# Nanobody substitutions against ferrous iron transport protein A

The target is bacterial ferrous iron transport protein A.

Target sequence: MALHRFRRRSRAGSDRKCPPDKPNLTQAQIDRPVLITGIDSTDQEMIDFLFTLGCFAGETITLISILADNYIIHVKGARYSIDTDLAKAILI

Starting nanobody, numbered sequentially rather than by an antibody scheme: QVQLQESGGGLVQAGGSLRLSCTTSGFTLSKYPMSWFRQAPGEEREFVGEINVKFGVARYADSVKGRFTISRDNAKNTFYLQMNSLKTEDTAVYYCARAKTDTFGASENYFGPWGQGTQVTVSS

Predicted complex (target, then binder):
């Protein structure tokens, strides 16, 4: 929810943007390396698995392409295909 | 008895696309990690890609650089390799295999049984 006591989006014209509260990998530019800032998940098995791939805070990740619901990424010298749920968990 | 059979290979021009199929029987496809390997004449067998079962994450060799996509259709017991932007260096016999472990990067002896292979030839 907005930090303020009222939202300004409804009064602003068409030039207002509502940025995401927590940017994630689904919003990354293709072929542009970005830094992982954290993993947004309550599933400890998912967090542990992502860690084994190199997906943890401080590591660089690059979105290579998106094919349907699959995000092709490069991290720690390897390429992976992850689904949208995993991609949303990777904060940037 | 566990069996795997590759199909869908053939002759294609560079820049073209092919989809390979690995039809499986004797096991539940959704419960096993699966892989694609390839072997060019006079070369060692090369890892192409693998999919883990727990999270459905696929890992790819750097040589295919996001041009290939692994998928599966569990209802058809079929494991796929979609190959796009094909290059002459992609010419090889392609093999599917079941993995014995859900851990990425296992050595070749952790794969099996293997299919018979399907030839892919990319002409310039």
């Amino acid at each position: 929810m907005a930090l303020h006591r009222f939202r300004r989006r409804s009064r602003a014209g068409s030039d207002r943007k509502c940025p995401p509260d927590k940017p994630n990998l689904t919003q990354a530019q293709i072929d542009r390396p970005v830094l992982i800032t954290g993993i947004d998940s309550t599933d400890q098995e998912m967090i542990d698995f992502l860690f084994t791939l190199g997906c943890f805070a401080g590591e660089t990740i690059t979105l290579i392409s998106i094919l349907a619901d699959n995000y092709i990424i490069h991290v720690k010298g390897a390429r992976y295909s992850i689904d949208t749920d995993l991609a949303k968990a990777i904060l940037i | 008895q566990v069996q795997l059979q590759e199909s869908g290979g053939g002759l294609v021009q560079a820049g073209g696309s092919l989809r390979l199929s690995c039809t499986t029987s004797g096991f539940t496809l959704s419960k096993y990690p699966m892989s694609w390997f390839r072997q060019a004449p006079g070369e060692e067998r090369e890892f192409v890609g693998e999919i883990n079962v727990k999270f459905g994450v696929a890992r790819y060799a750097d040589s295919v650089k996001g041009r290939f996509t692994i998928s599966r259709d569990n209802a058809k017991n079929t494991f796929y390799l979609q190959m796009n932007s094909l290059k002459t260096e992609d010419t090889a016999v392609y093999y599917c295999a079941r993995a014995k472990t859900d851990t990425f990067g296992a050595s070749e002896n952790y794969f099996g049984p293997w299919g018979q292979g399907t030839q892919v030839t990319v002409s310039s």

All structures and binding changes here are computed predictions, not measurements.

## The CDR3 and CDR2 loops

Variant 1. The likely effect of Gly105Ser in CDR3 is that predicted binding gets weaker. The binder's Gly105 has no lasting contact with the target, and the serine variant cannot be placed reliably, so contacts do not explain the loss. Glycine may allow a loop shape that serine disfavors. The starting design remains the current lead.

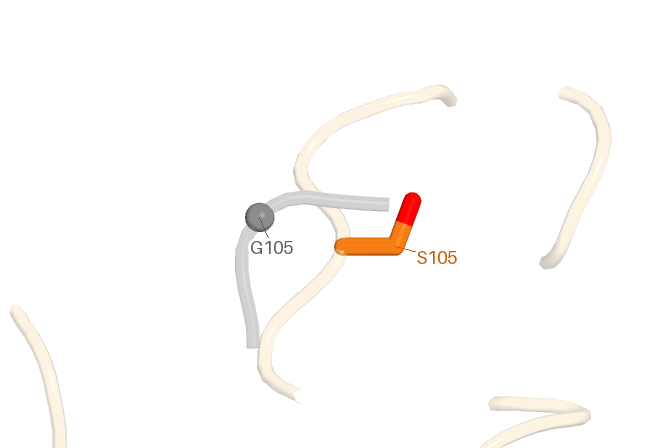
Gly105Ser, with no target residue near enough to draw; close-ups show the old side chain in gray, the new one in orange and target residues in blue. Each close-up shows one of several predicted models, with close polar atoms joined by dashes; a bond that most other predictions lack is treated as absent in the text.

Variant 2. Model output for Lys54Arg, Ala58Thr and Phe111Tyr together: improved binding to the target. In CDR2, Lys54 lies against the target's Glu45 and forms a salt bridge with it. Arginine keeps these interactions and also reaches the target's Asp43, plausibly because its broad guanidinium group can span neighboring carboxylates. Binder residue 58 keeps its backbone hydrogen bond to the target's Ser81, while residue 111 in CDR3 has no steady partner before or after. The backbone bond from framework Tyr60 to the target's Arg79 is lost. No single substitution can take the credit, and all three carry forward as the current lead.

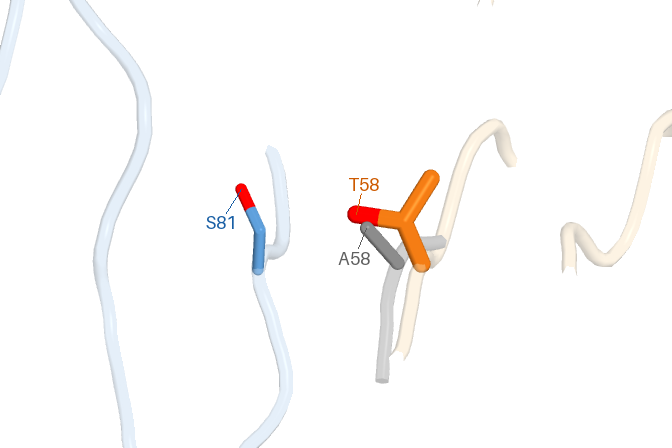
Ala58Thr beside the target's Ser81.

Variant 3. Quick pass on Phe104Arg in CDR3: seems to hurt predicted binding badly. The binder's Phe104 nestles against the target's Phe49, Leu53 and Tyr80, a largely hydrophobic patch where a helix meets a strand. With arginine, no dependable bound arrangement emerges. A charged group is probably a poor replacement for a ring on this surface, and the current lead stands.

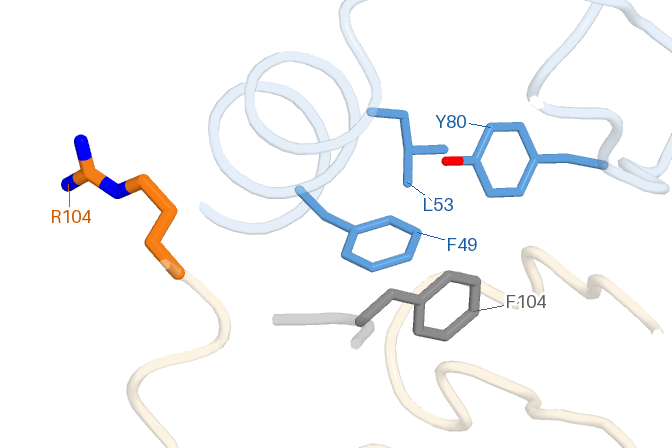
Phe104Arg, overlaid on the earlier design's pose, with the target's Phe49, Leu53 and Tyr80.

## CDR2 along the target's strand

Variant 4. Entry for Arg59Val, binder against the target: a large predicted regression from the current lead. The binder's Arg59 rests on the target's Tyr80, whereas the valine variant has no well-defined placement. Arginine can lay its long chain and flat, charged tip along an aromatic ring, and valine is probably too short to do the same. Arg59 stays.

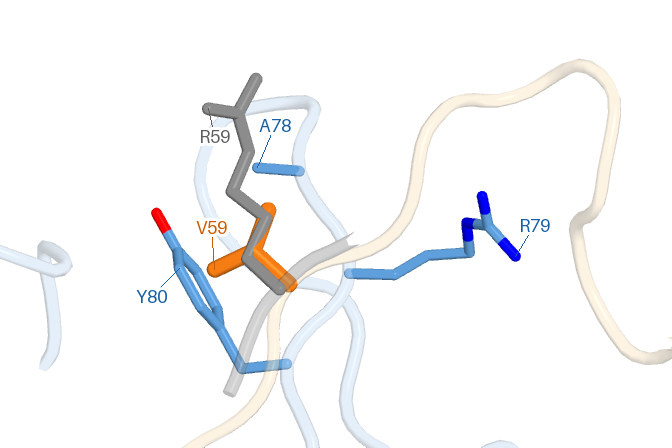
Arg59Val near the target's Ala78, Arg79 and Tyr80.

Variant 5. Combining Asn52Gln, Gly56Ala and Thr58Ser likely makes the nanobody a much looser binder than the current lead, as modelled. Beforehand, Asn52 sits against the target's Phe49, Gly56 grazes the target's Ser81, and Thr58 pairs with that serine's backbone. Afterward, the complex is too uncertain to read. Extra bulk at binder position 52 or 56 could crowd the interface, but the substitutions cannot be separated. None is kept.

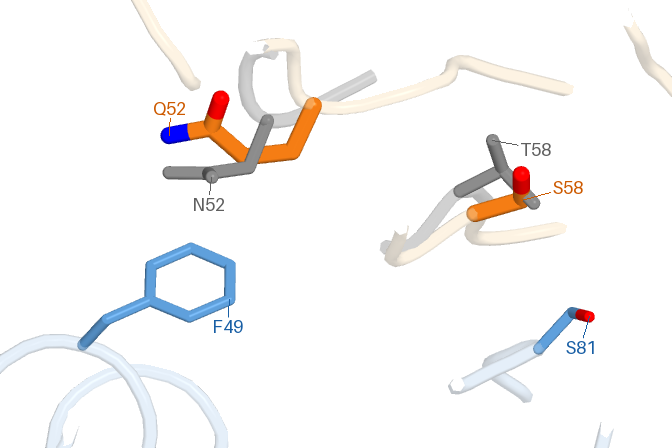
Thr58Ser and Asn52Gln with the target's Phe49 and Ser81.

Variant 6. Introducing Thr58Ala into the binder sharply lowers its predicted affinity, leaving no trustworthy bound structure. Contacts do not explain this: the hydrogen bond to the target's Ser81 uses only backbone atoms, and alanine makes it in the starting design. Threonine's branched side chain may favor the extended backbone needed for pairing, though that need would have to depend on the surrounding sequence. The current lead keeps Thr58.

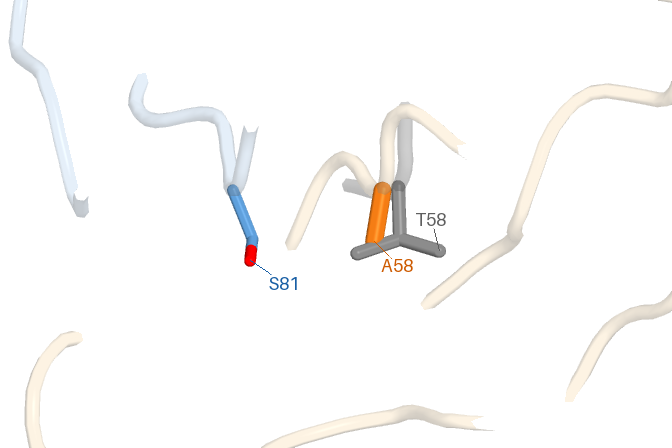
Thr58Ala next to the target's Ser81.

## CDR3 and the target's helix

Variant 7. The likely effect of Thr103His is that modelled binding gets much weaker. The binder's Thr103 leans on Thr52 in the target's helix, and the histidine variant finds no clear position on the target. An imidazole ring may be too bulky for this spot. The substitution is dropped.

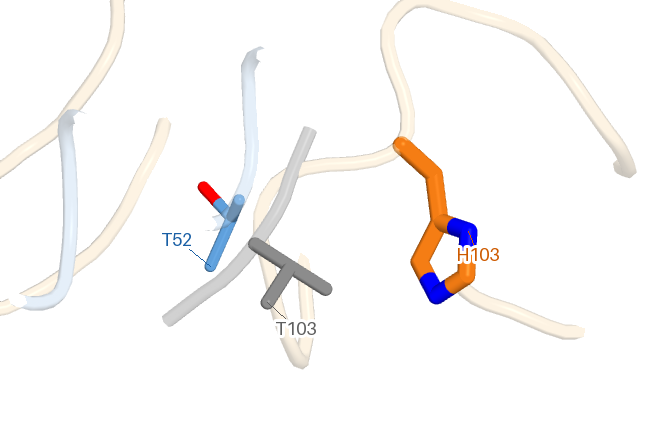
Thr103His, overlaid on the earlier design's pose, with the target's Thr52.

Variant 8. Model output for Asp102Lys: improved binding to the target. Aspartate and lysine each only brush the target's Phe49, so no new contact accounts for the gain. Reversing the charge may suit a site that includes the target's acidic Asp43 and Glu45, or it may alter how the loop sits. Lys102 joins the current lead.

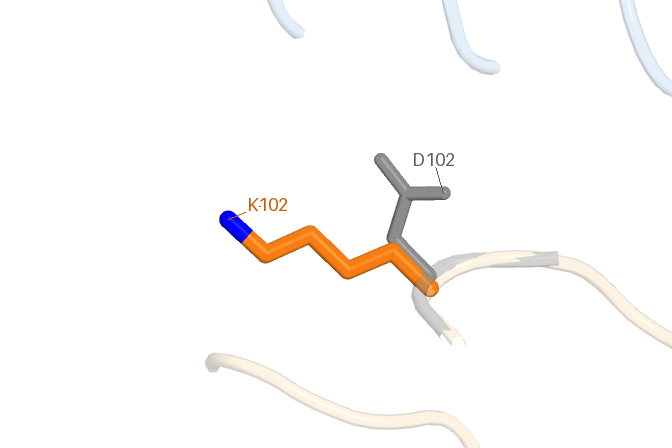
Asp102Lys, with no target residue close enough to be drawn.

Variant 9. Quick pass on Phe104Leu: seems to hurt computed binding severely. Phenylalanine fits against the target's Phe49, Leu53 and Tyr80, but with leucine the binding geometry is unresolved. Since leucine is also hydrophobic, the patch appears to need the size or flat face of an aromatic ring as well. Phe104 stays.

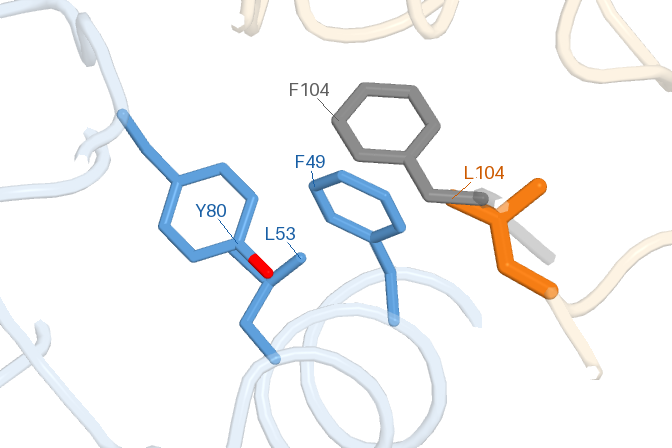
Phe104Leu with the target's Phe49, Leu53 and Tyr80.

## Polar positions in CDR2 and CDR3

Variant 10. Entry for Thr58Tyr: a steep predicted regression from the current lead. The variant cannot be placed with any certainty, so the fate of the backbone bond to the target's Ser81 is unknown. Both a smaller and a larger side chain now fare poorly, suggesting that threonine's compact, branched shape matters in this background. Tyrosine is not kept.

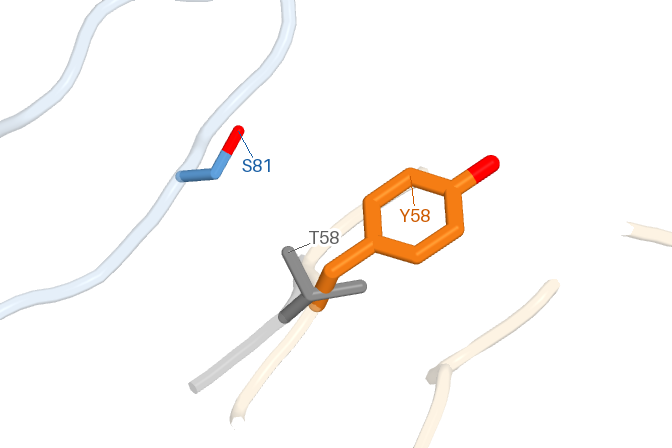
Thr58Tyr beside the target's Ser81.

Variant 11. Together, Arg54Lys, Lys102Asp and Asn109Ser are expected to make a far looser binder than the current lead. In that lead, Arg54 forms salt bridges with the target's Asp43 and Glu45, Lys102 skims the target's Phe49, and the binder's Asn109 has no stable contact. The variant yields no reliable complex. Undoing the favorable Asp102Lys plausibly contributes, but each substitution's share is unknown, and all are set aside.

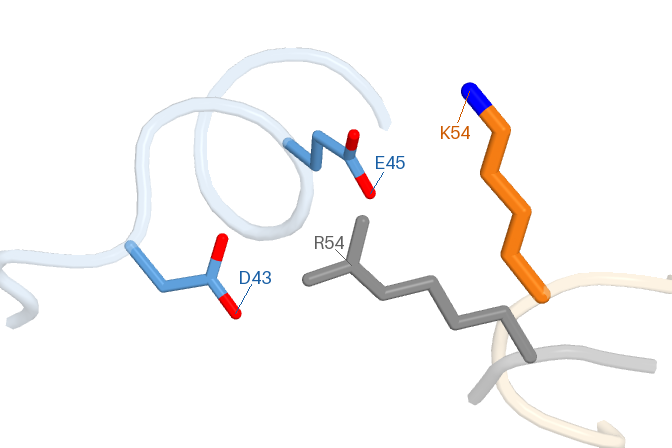
Arg54Lys with the target's Asp43 and Glu45.

Variant 12. Introducing Arg54Lys, Thr58Ala and Thr103Val greatly lowers the binder's predicted affinity. The original residues meet the target's acidic pair, Ser81 and Thr52, respectively, and their replacements cannot be positioned with confidence. Thr58Ala is very damaging alone in variant 6 and could be sufficient here, so this says little about valine at binder position 103. The current lead is unchanged.

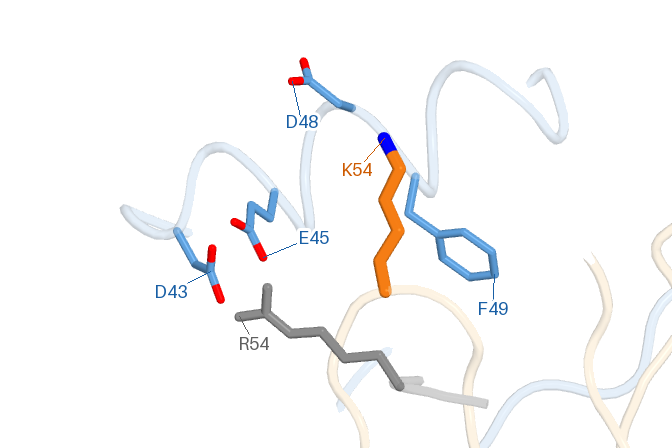
Arg54Lys with the target's Asp43, Glu45, Asp48 and Phe49.

## Around the target's Phe49

Variant 13. The likely effect of Pro33Ile in CDR1 is that predicted binding gets much stronger. Proline makes no steady target contact, while isoleucine just reaches the target's Phe49. Elsewhere, the binder's Phe55 gains contact with the target's Asp43 and loses it with the target's Leu86, and the binder's Val57 leaves the target's Tyr80. So light a touch hardly explains so large a gain. Replacing rigid proline may let the neighboring loops settle more favorably. This variant becomes the current lead.

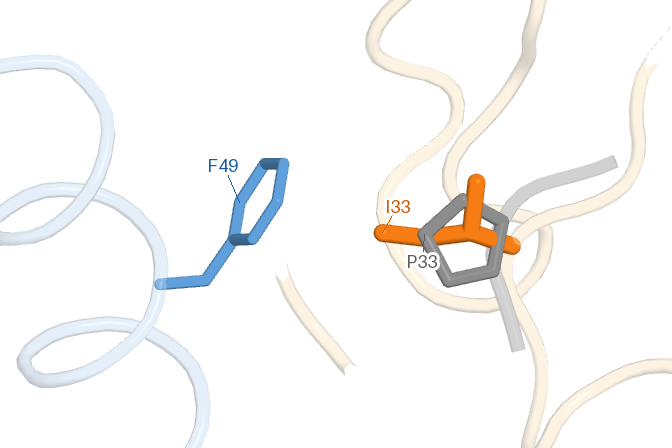
Pro33Ile near the target's Phe49.

Variant 14. Model output for Phe55Leu: essentially unaltered binding to the target. Phenylalanine lies across the target's Asp43, Glu45, Met46 and Phe49, of which leucine retains Met46 and Phe49. The binder's Arg54 also stops pressing against the target's Glu45, although the salt bridge remains. The hydrophobic contacts therefore seem to be the useful ones at binder position 55. With no clear gain, Phe55 stays.

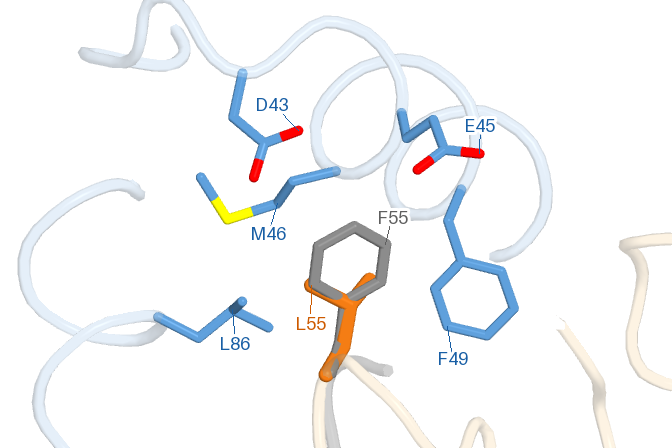
Phe55Leu among the target's Asp43, Glu45, Met46, Phe49 and Leu86.

Variant 15. Quick pass on Arg54Lys alone: seems about binding-neutral in the prediction. Like arginine, lysine here forms salt bridges with the target's Asp43 and Glu45 and lies against the latter. Either long, positive side chain apparently serves. This argues against position 54 driving variants 2, 11 and 12, although their backgrounds differ. The current lead retains Arg54.

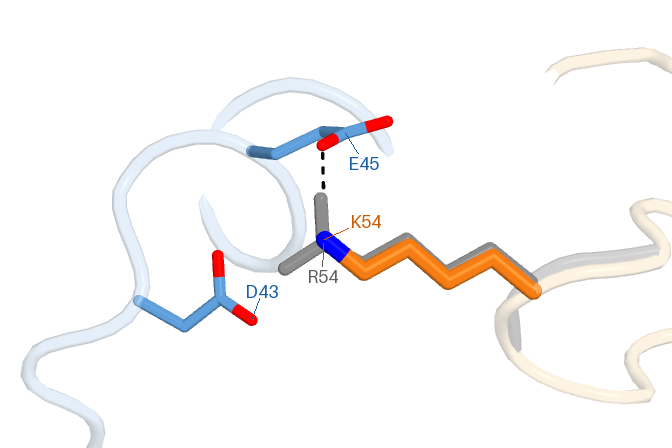
Arg54Lys beside the target's Asp43 and Glu45.

Variant 16. Entry for Phe104Val: a large computed regression from the current lead. Valine loses the ring's contacts with the target's Phe49, Leu53 and Tyr80 and forms no steady replacements. The binder's Thr103 also parts from the target's Thr52. In CDR2, Phe55 shifts from the target's Asp43 back to its Leu86, and Val57 regains the target's Tyr80. Valine is probably too short to anchor CDR3, and it is not kept.

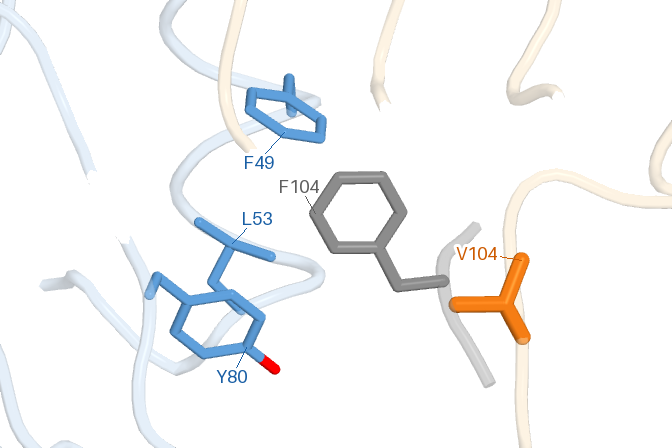
Phe104Val with the target's Phe49, Leu53 and Tyr80.

## The whole interface

The best design overall is variant 13, carrying Pro33Ile, Lys54Arg, Ala58Thr, Asp102Lys and Phe111Tyr. It is predicted to bind far better than the start, and its interface is modelled with confidence.

Final sequence: QVQLQESGGGLVQAGGSLRLSCTTSGFTLSKYIMSWFRQAPGEEREFVGEINVRFGVTRYADSVKGRFTISRDNAKNTFYLQMNSLKTEDTAVYYCARAKTKTFGASENYYGPWGQGTQVTVSS

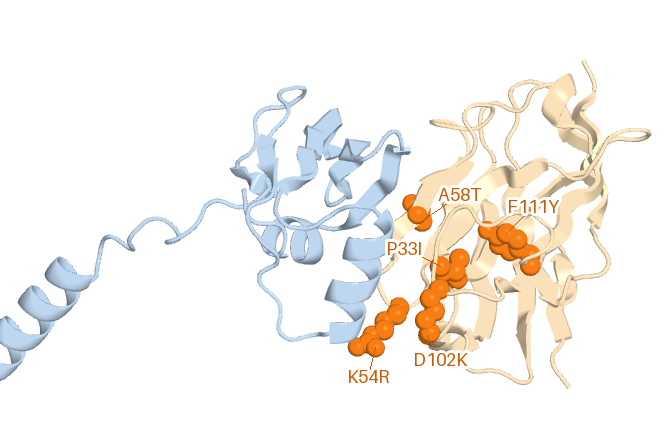
The final complex, with the target in pale blue, the binder in pale orange and side chains that differ from the start as orange spheres.

The predictions favor a binder that covers the target's Phe49 and its hydrophobic neighbors while pairing with the adjacent strand. In CDR3, they favor phenylalanine at 104, against the target's Phe49, Leu53 and Tyr80, and threonine over histidine at 103. In CDR2, they favor threonine at 58 for backbone pairing with the target's Ser81, and arginine at 59 against the target's Tyr80. Binder position 54 accepts either arginine or lysine opposite the acidic pair, and 55 accepts phenylalanine or leucine. The binder's Asn52 and Val57 also meet the target's Phe49, but neither is tested alone.

At the binder's periphery, the predictions prefer isoleucine to proline at 33 and lysine to aspartate at 102, despite little direct contact. They disfavor charged or smaller aliphatic side chains at 104, alanine or tyrosine in place of Thr58, a short valine at 59, and serine in place of Gly105.